Side-chain replacements in a nanobody against ribosomal protein bS6

The starting design is a nanobody of 117 residues, modelled with all three CDR loops against the β-sheet and adjoining loops of its target, small ribosomal subunit protein bS6 from Chloroflexota. Every structure and binding outcome here is computed, and none comes from measurement.

Target sequence: MRDYEVTVILKPDLEDETRKEILGRVEGWLAQDSGDEAELKANHWGLKILAYPIKKYTEGYYVYYEVSLNPAGISEIERNITYVDEILRHLVVRKDD

Starting nanobody: QVQLQESGGGLVQAGGSLRLSCAASGSVSSIFRMGWYRQAPGKQRELVAVIDAFGTRYADSVKGRFTISRDNAKNTVYLQMDSLRPEDTAVYYCNALSPKNNGKEYWGQGTQVTVSS

Numbering runs sequentially along each chain, without an antibody scheme. CDR1 touches target Glu5, Thr7, Trp45, Ile49 and Leu91, and framework Leu47 also rests on that Ile49. CDR2 meets the target loop around Ala51 and the strand residue Arg89, while CDR3 lies across target Trp45, Lys48 and Tyr64. Each trial alters the running best, initially this design.

The first trial is p.Pro99Lys, in CDR3, where proline rests against target Trp45 and Tyr64. Is the prediction better, worse or a tie? Far better, and this becomes the running best. Lysine keeps both aromatic contacts and adds packing and a salt bridge with target Glu5. Its hydrocarbon stem probably stands in for the proline ring while its charged tip reaches the acid, outweighing lost contacts such as those of binder Phe32 with target Thr7 and Leu91.

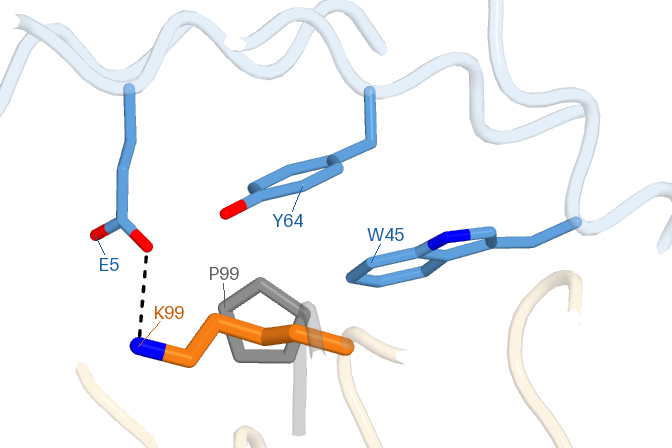
The p.Pro99Lys site with target Glu5, Trp45 and Tyr64; in close-ups the old side chain is gray, the new one orange and target residues blue. Here and below, any dashes link polar atoms that lie close in one sampled model; the description keeps to bonds found in a majority of the models.

Leu97, in CDR3, lies against target Trp45 and Lys48. Does predicted binding rise after p.Leu97Glu? No, it falls sharply. Glutamate forms a salt bridge with target Lys48, but the packing disappears, as does the bridge from binder Glu105 to that lysine. The likely net effect is to trade one ion pair for another while giving up hydrophobic cover.

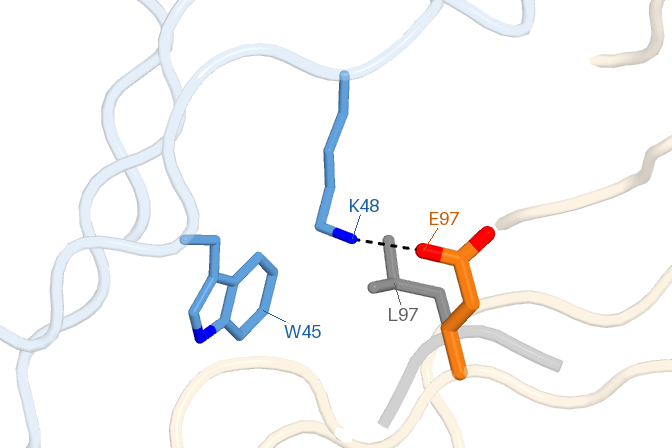
The p.Leu97Glu site with target Trp45 and Lys48.

Arg33, in CDR1, leans on target Ile49 and hydrogen-bonds to its backbone. Does p.Arg33Val gain or lose affinity relative to the running best? It loses a great deal of predicted affinity. The variant cannot be placed reliably on the target, plausibly because valine is short and has no side-chain hydrogen-bond donor.

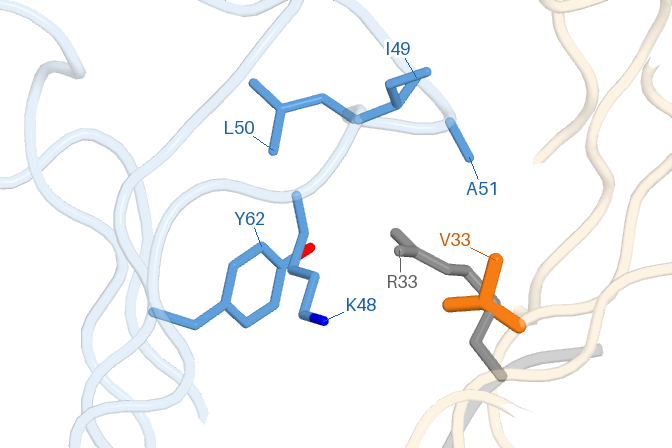
The p.Arg33Val site with target Lys48, Ile49, Leu50, Ala51 and Tyr62.

Phe54, in CDR2, now nestles against target Ile9, Arg89 and Leu91. With p.Phe54Tyr, would the binder hold more firmly? No, much less firmly in the prediction. Tyrosine touches only Leu91 of the three, and binder Arg57 loses its hold on target Leu50 and Pro53. The added hydroxyl may fit this largely nonpolar patch poorly and displace the loop.

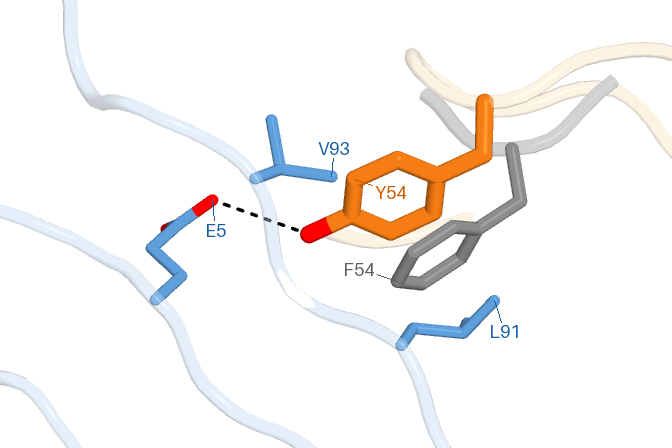
The p.Phe54Tyr site with target Glu5, Leu91 and Val93, the old binder laid onto the new pose.

Arg57, in CDR2, hydrogen-bonds to the backbone of target Leu50, Ala51 and Thr58 and touches Ala51 and Pro53, while CDR3's Lys100 has no steady contact by this point. Does p.Arg57Glu/p.Lys100Tyr retain less affinity than the running best? Yes, it is predicted to retain less. Glutamate stays against target Ala51 and pairs with Arg89, and tyrosine meets target Glu66, but position 57's hydrogen bonds vanish. That loss is a plausible cause, though the two replacements cannot be judged separately.

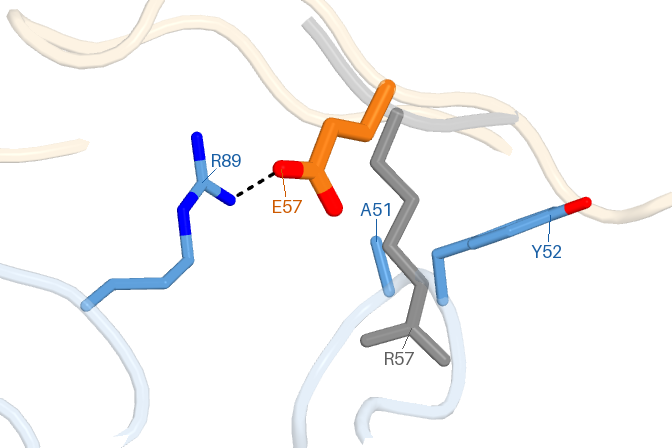
The p.Arg57Glu site with target Ala51, Tyr52 and Arg89, the old binder laid onto the new pose.

Gly55, in CDR2, only grazes target Ala51. What happens to binding with p.Gly55Lys? Predicted binding gets far weaker, and no dependable pose emerges. The turn may need glycine's backbone freedom, or there may be little room for a side chain.

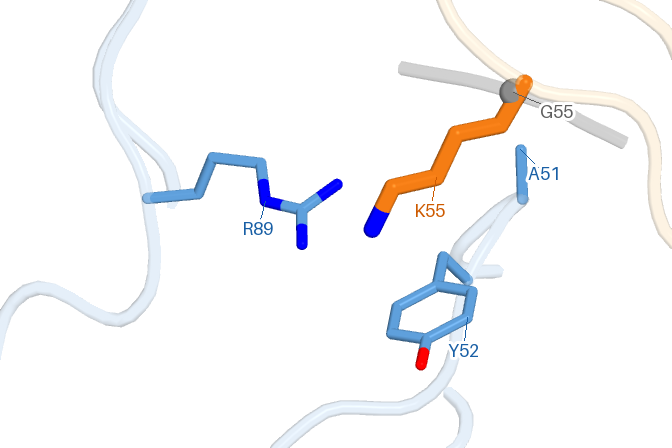
The p.Gly55Lys variant laid onto the earlier design's pose, with target Ala51, Tyr52 and Arg89.

Gly103, in CDR3, makes a backbone hydrogen bond to target Lys48. Does p.Gly103Asp come out better, worse or tied? Far worse in the prediction, with the binder's position left uncertain. An acid near a lysine looks attractive, but the existing bond may depend on a backbone shape that glycine adopts most easily.

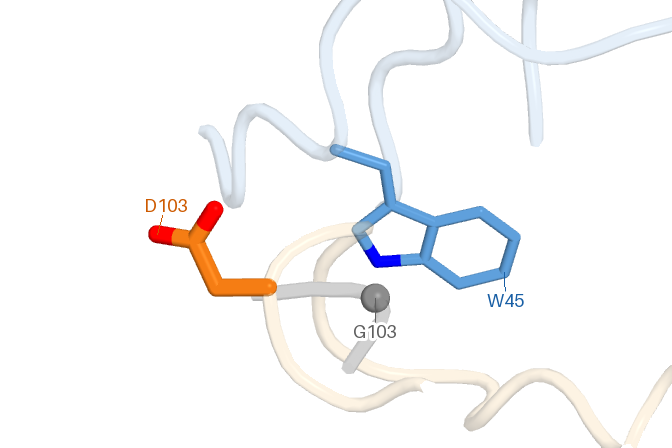
The p.Gly103Asp variant laid onto the earlier design's pose, with target Trp45.

The replacement p.Phe54Leu returns to the ring lying against target Ile9, Arg89 and Leu91. Does computed binding rise? No, it falls. Leucine keeps target Arg89 and Leu91 but misses Ile9, and binder Arg57 loses its bond to target Thr58. Hydrophobic character seems to preserve part of the fit, with phenylalanine's reach needed for the rest.

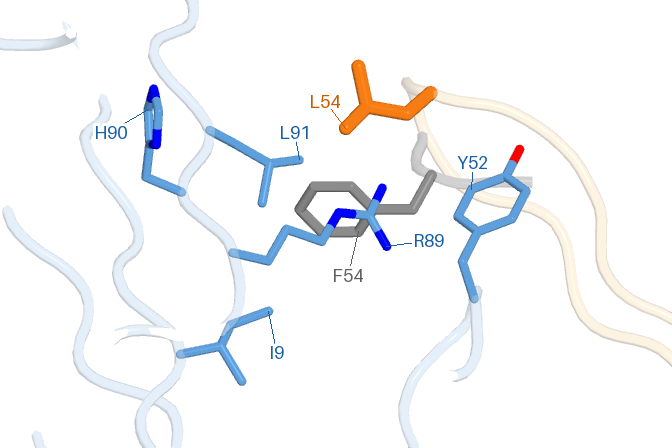
The p.Phe54Leu site with target Ile9, Tyr52, Arg89, His90 and Leu91.

In p.Arg33His, a ring replaces the arginine bonded to the backbone of target Ile49. Is affinity gained or lost? Much is lost, by prediction, and the complex has no trustworthy arrangement. Histidine can donate a hydrogen bond, but its short, rigid side chain may be unable to aim one at that backbone.

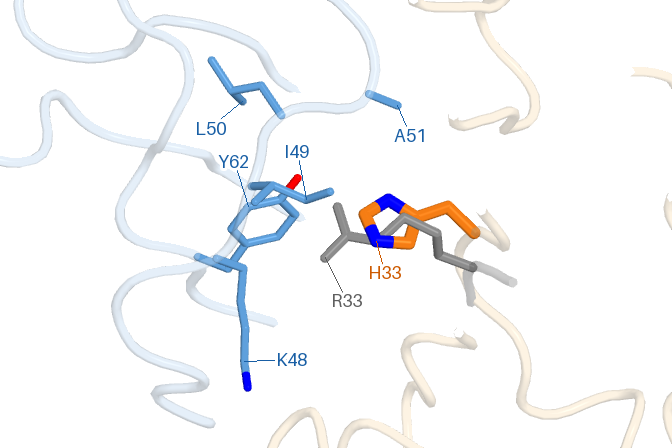
The p.Arg33His site with target Lys48, Ile49, Leu50, Ala51 and Tyr62.

Asn102, in CDR3, brushes target Asn43, His44 and Trp45. Would p.Asn102Ile give a firmer hold? No, the modelled hold is less firm. Isoleucine only skims target His44 and Trp45, and binder Val50 loses contact with target Ile49. The contacts explain little, though a hydrophobic group may be unwelcome at this lightly engaged spot.

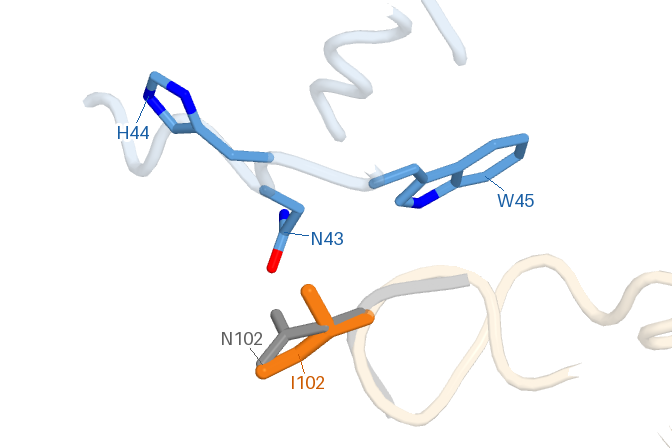
The p.Asn102Ile site with target Asn43, His44 and Trp45.

With p.Gly103Trp, a large aromatic residue replaces the glycine whose backbone bonds to target Lys48. Does the variant retain less affinity? Yes, far less is predicted, and no convincing pose is found. Since aspartate also fares badly here, the loss of glycine probably matters more than the chemistry replacing it.

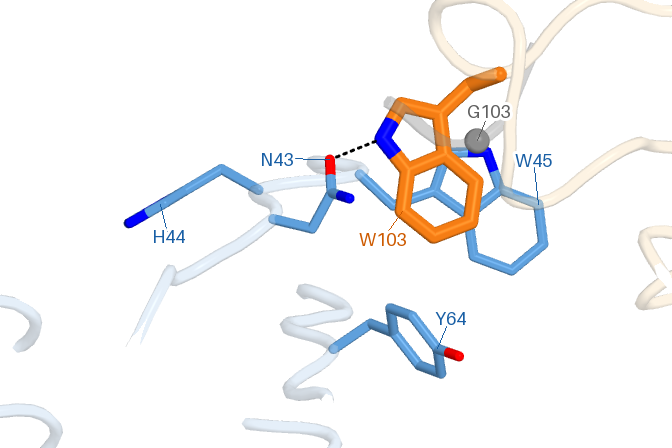
The p.Gly103Trp site with target Asn43, His44, Trp45 and Tyr64.

Ala53, in CDR2, has only glancing contact with target Leu91, and Asn101, in CDR3, has no consistent partner. What does p.Ala53Val/p.Asn101Asp do to binding? Predicted binding improves, and both replacements enter the running best. Valine still just grazes target Leu91 and aspartate remains unpartnered, while binder Asp52 regains a contact with target Ala51. These contacts do not clearly explain the gain, and neither replacement can be credited alone.

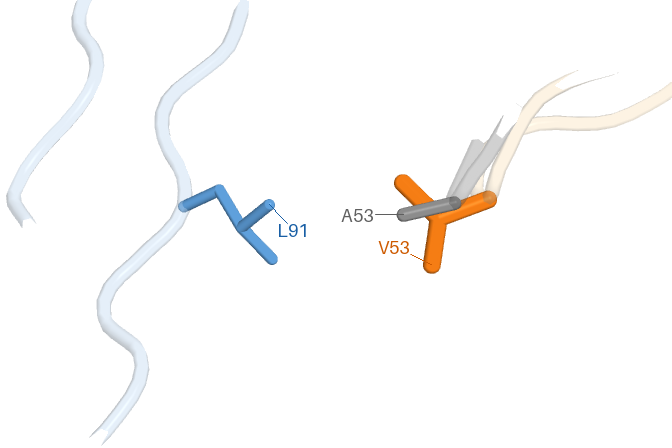
The p.Ala53Val site with target Leu91.

Arg33 still rests on target Ile49 and bonds to its backbone. Is p.Arg33Gln better, worse or a tie? Better in the prediction, and it joins the running best. Glutamine keeps the hydrogen bond without the packing. Unlike valine and histidine, it offers a donor on a flexible arm, and shedding a positive charge near target Lys48 may also help.

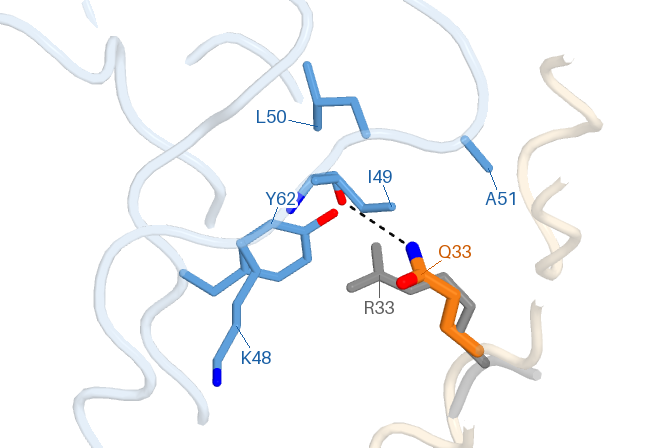
The p.Arg33Gln site with target Lys48, Ile49, Leu50, Ala51 and Tyr62.

Phe54 covers target Ile9, Arg89 and Leu91, while Ser98, in CDR3, lightly touches target Trp45. Does binding rise after p.Phe54Asn/p.Ser98Gly? No, the prediction drops steeply and gives no reliable placement. A small polar residue at 54 would give up the nonpolar packing, although glycine at 98 could also contribute by loosening CDR3.

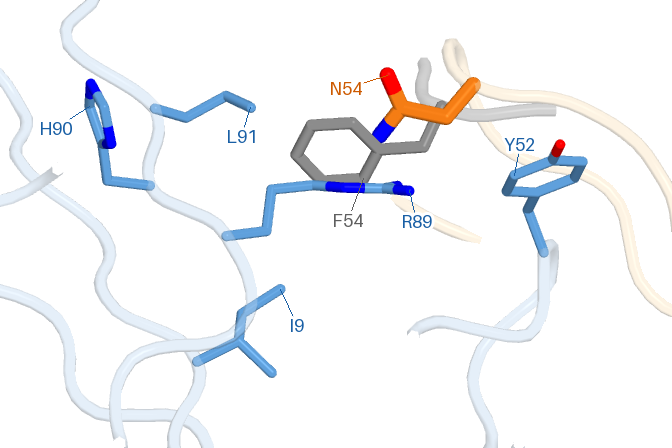
The p.Phe54Asn site with target Ile9, Tyr52, Arg89, His90 and Leu91.

The replacement p.Gly55Asn adds a side chain where glycine skims target Ala51. Does the binder gain or lose affinity? It is predicted to lose heavily. Asparagine presses against target Ala51 and Tyr52, binder Asp52 pairs with target Arg89, and binder Phe32 recovers target Leu91. However, binder Phe54 loses target Arg89, suggesting that the new contacts come at the cost of the loop's fit.

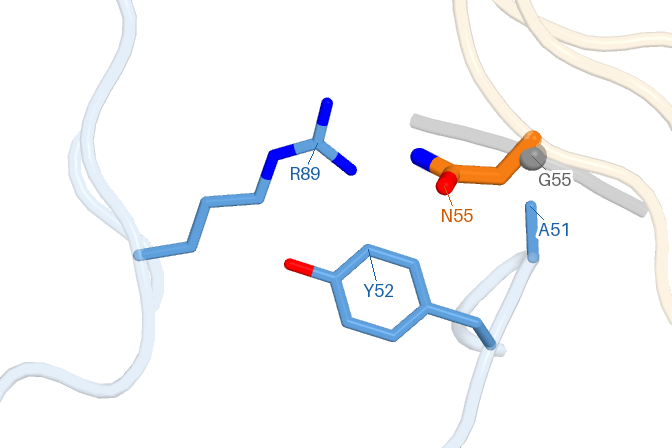
The p.Gly55Asn site with target Ala51, Tyr52 and Arg89.

Ser98 sits at the edge of target Trp45, and Gly103 bonds through its backbone to target Lys48. Would p.Ser98Thr/p.Gly103Ser hold the target more firmly? No, it is expected to hold far less firmly, with no well-defined pose. This agrees with the other replacements of Gly103, but threonine's share is unknown.

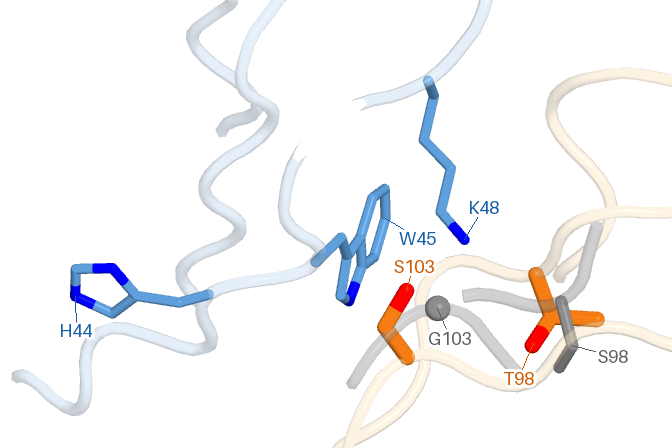
The p.Ser98Thr/p.Gly103Ser sites with target His44, Trp45 and Lys48.

The pair p.Phe54Trp/p.Gly55Trp enlarges both the residue on target Ile9, Arg89 and Leu91 and its neighbor beside target Ala51. Does it retain less affinity than the running best? Yes, much less in the computation. Trp55 contacts target Ala51, Tyr52 and Arg89, and binder Phe32 reaches target Leu91, but Trp54 keeps only Leu91. Crowding in the turn is a likely cause, and either replacement could be responsible.

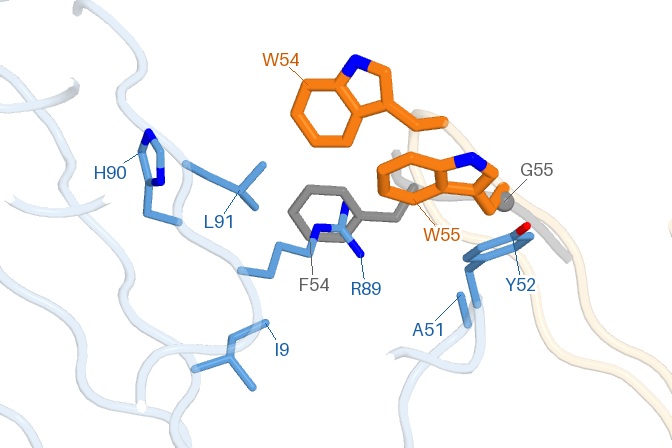
The p.Phe54Trp/p.Gly55Trp sites with target Ile9, Ala51, Tyr52, Arg89, His90 and Leu91.

The best design overall is p.Arg33Gln/p.Ala53Val/p.Pro99Lys/p.Asn101Asp. Its interface is modelled with confidence, and its predicted binding is far better than that of the starting design.

Final nanobody: QVQLQESGGGLVQAGGSLRLSCAASGSVSSIFQMGWYRQAPGKQRELVAVIDVFGTRYADSVKGRFTISRDNAKNTVYLQMDSLRPEDTAVYYCNALSKKDNGKEYWGQGTQVTVSS

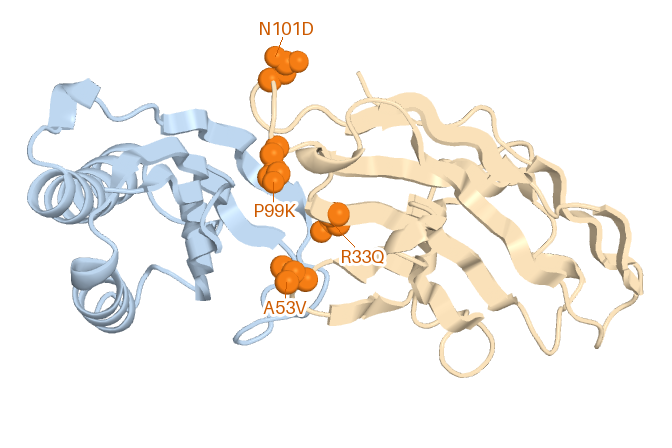
The final complex, with the target pale blue, the binder pale orange and side chains that differ from the start as orange spheres.

On this target, the predictions favor nonpolar cover for the sheet, with polar groups placed to meet specific partners. Binder position 99 does well with lysine, which lies on target Trp45 and Tyr64 and pairs with Glu5. Position 97 suits leucine against target Trp45 and Lys48, leaving binder Glu105 to supply the salt bridge. Position 54 prefers phenylalanine over target Ile9, Arg89 and Leu91. The backbone of target residues 49 to 51 and 58 is served by flexible donors, glutamine at binder 33 and probably arginine at 57. Binder Phe32, Leu47 and Val50 add packing but are untested, and Val53 and Asp101 are supported only as a pair.

The predictions argue against replacing binder Gly55 or Gly103, putting valine or histidine at 33 or isoleucine at 102, altering the ring at 54, or giving up established packing for a new salt bridge.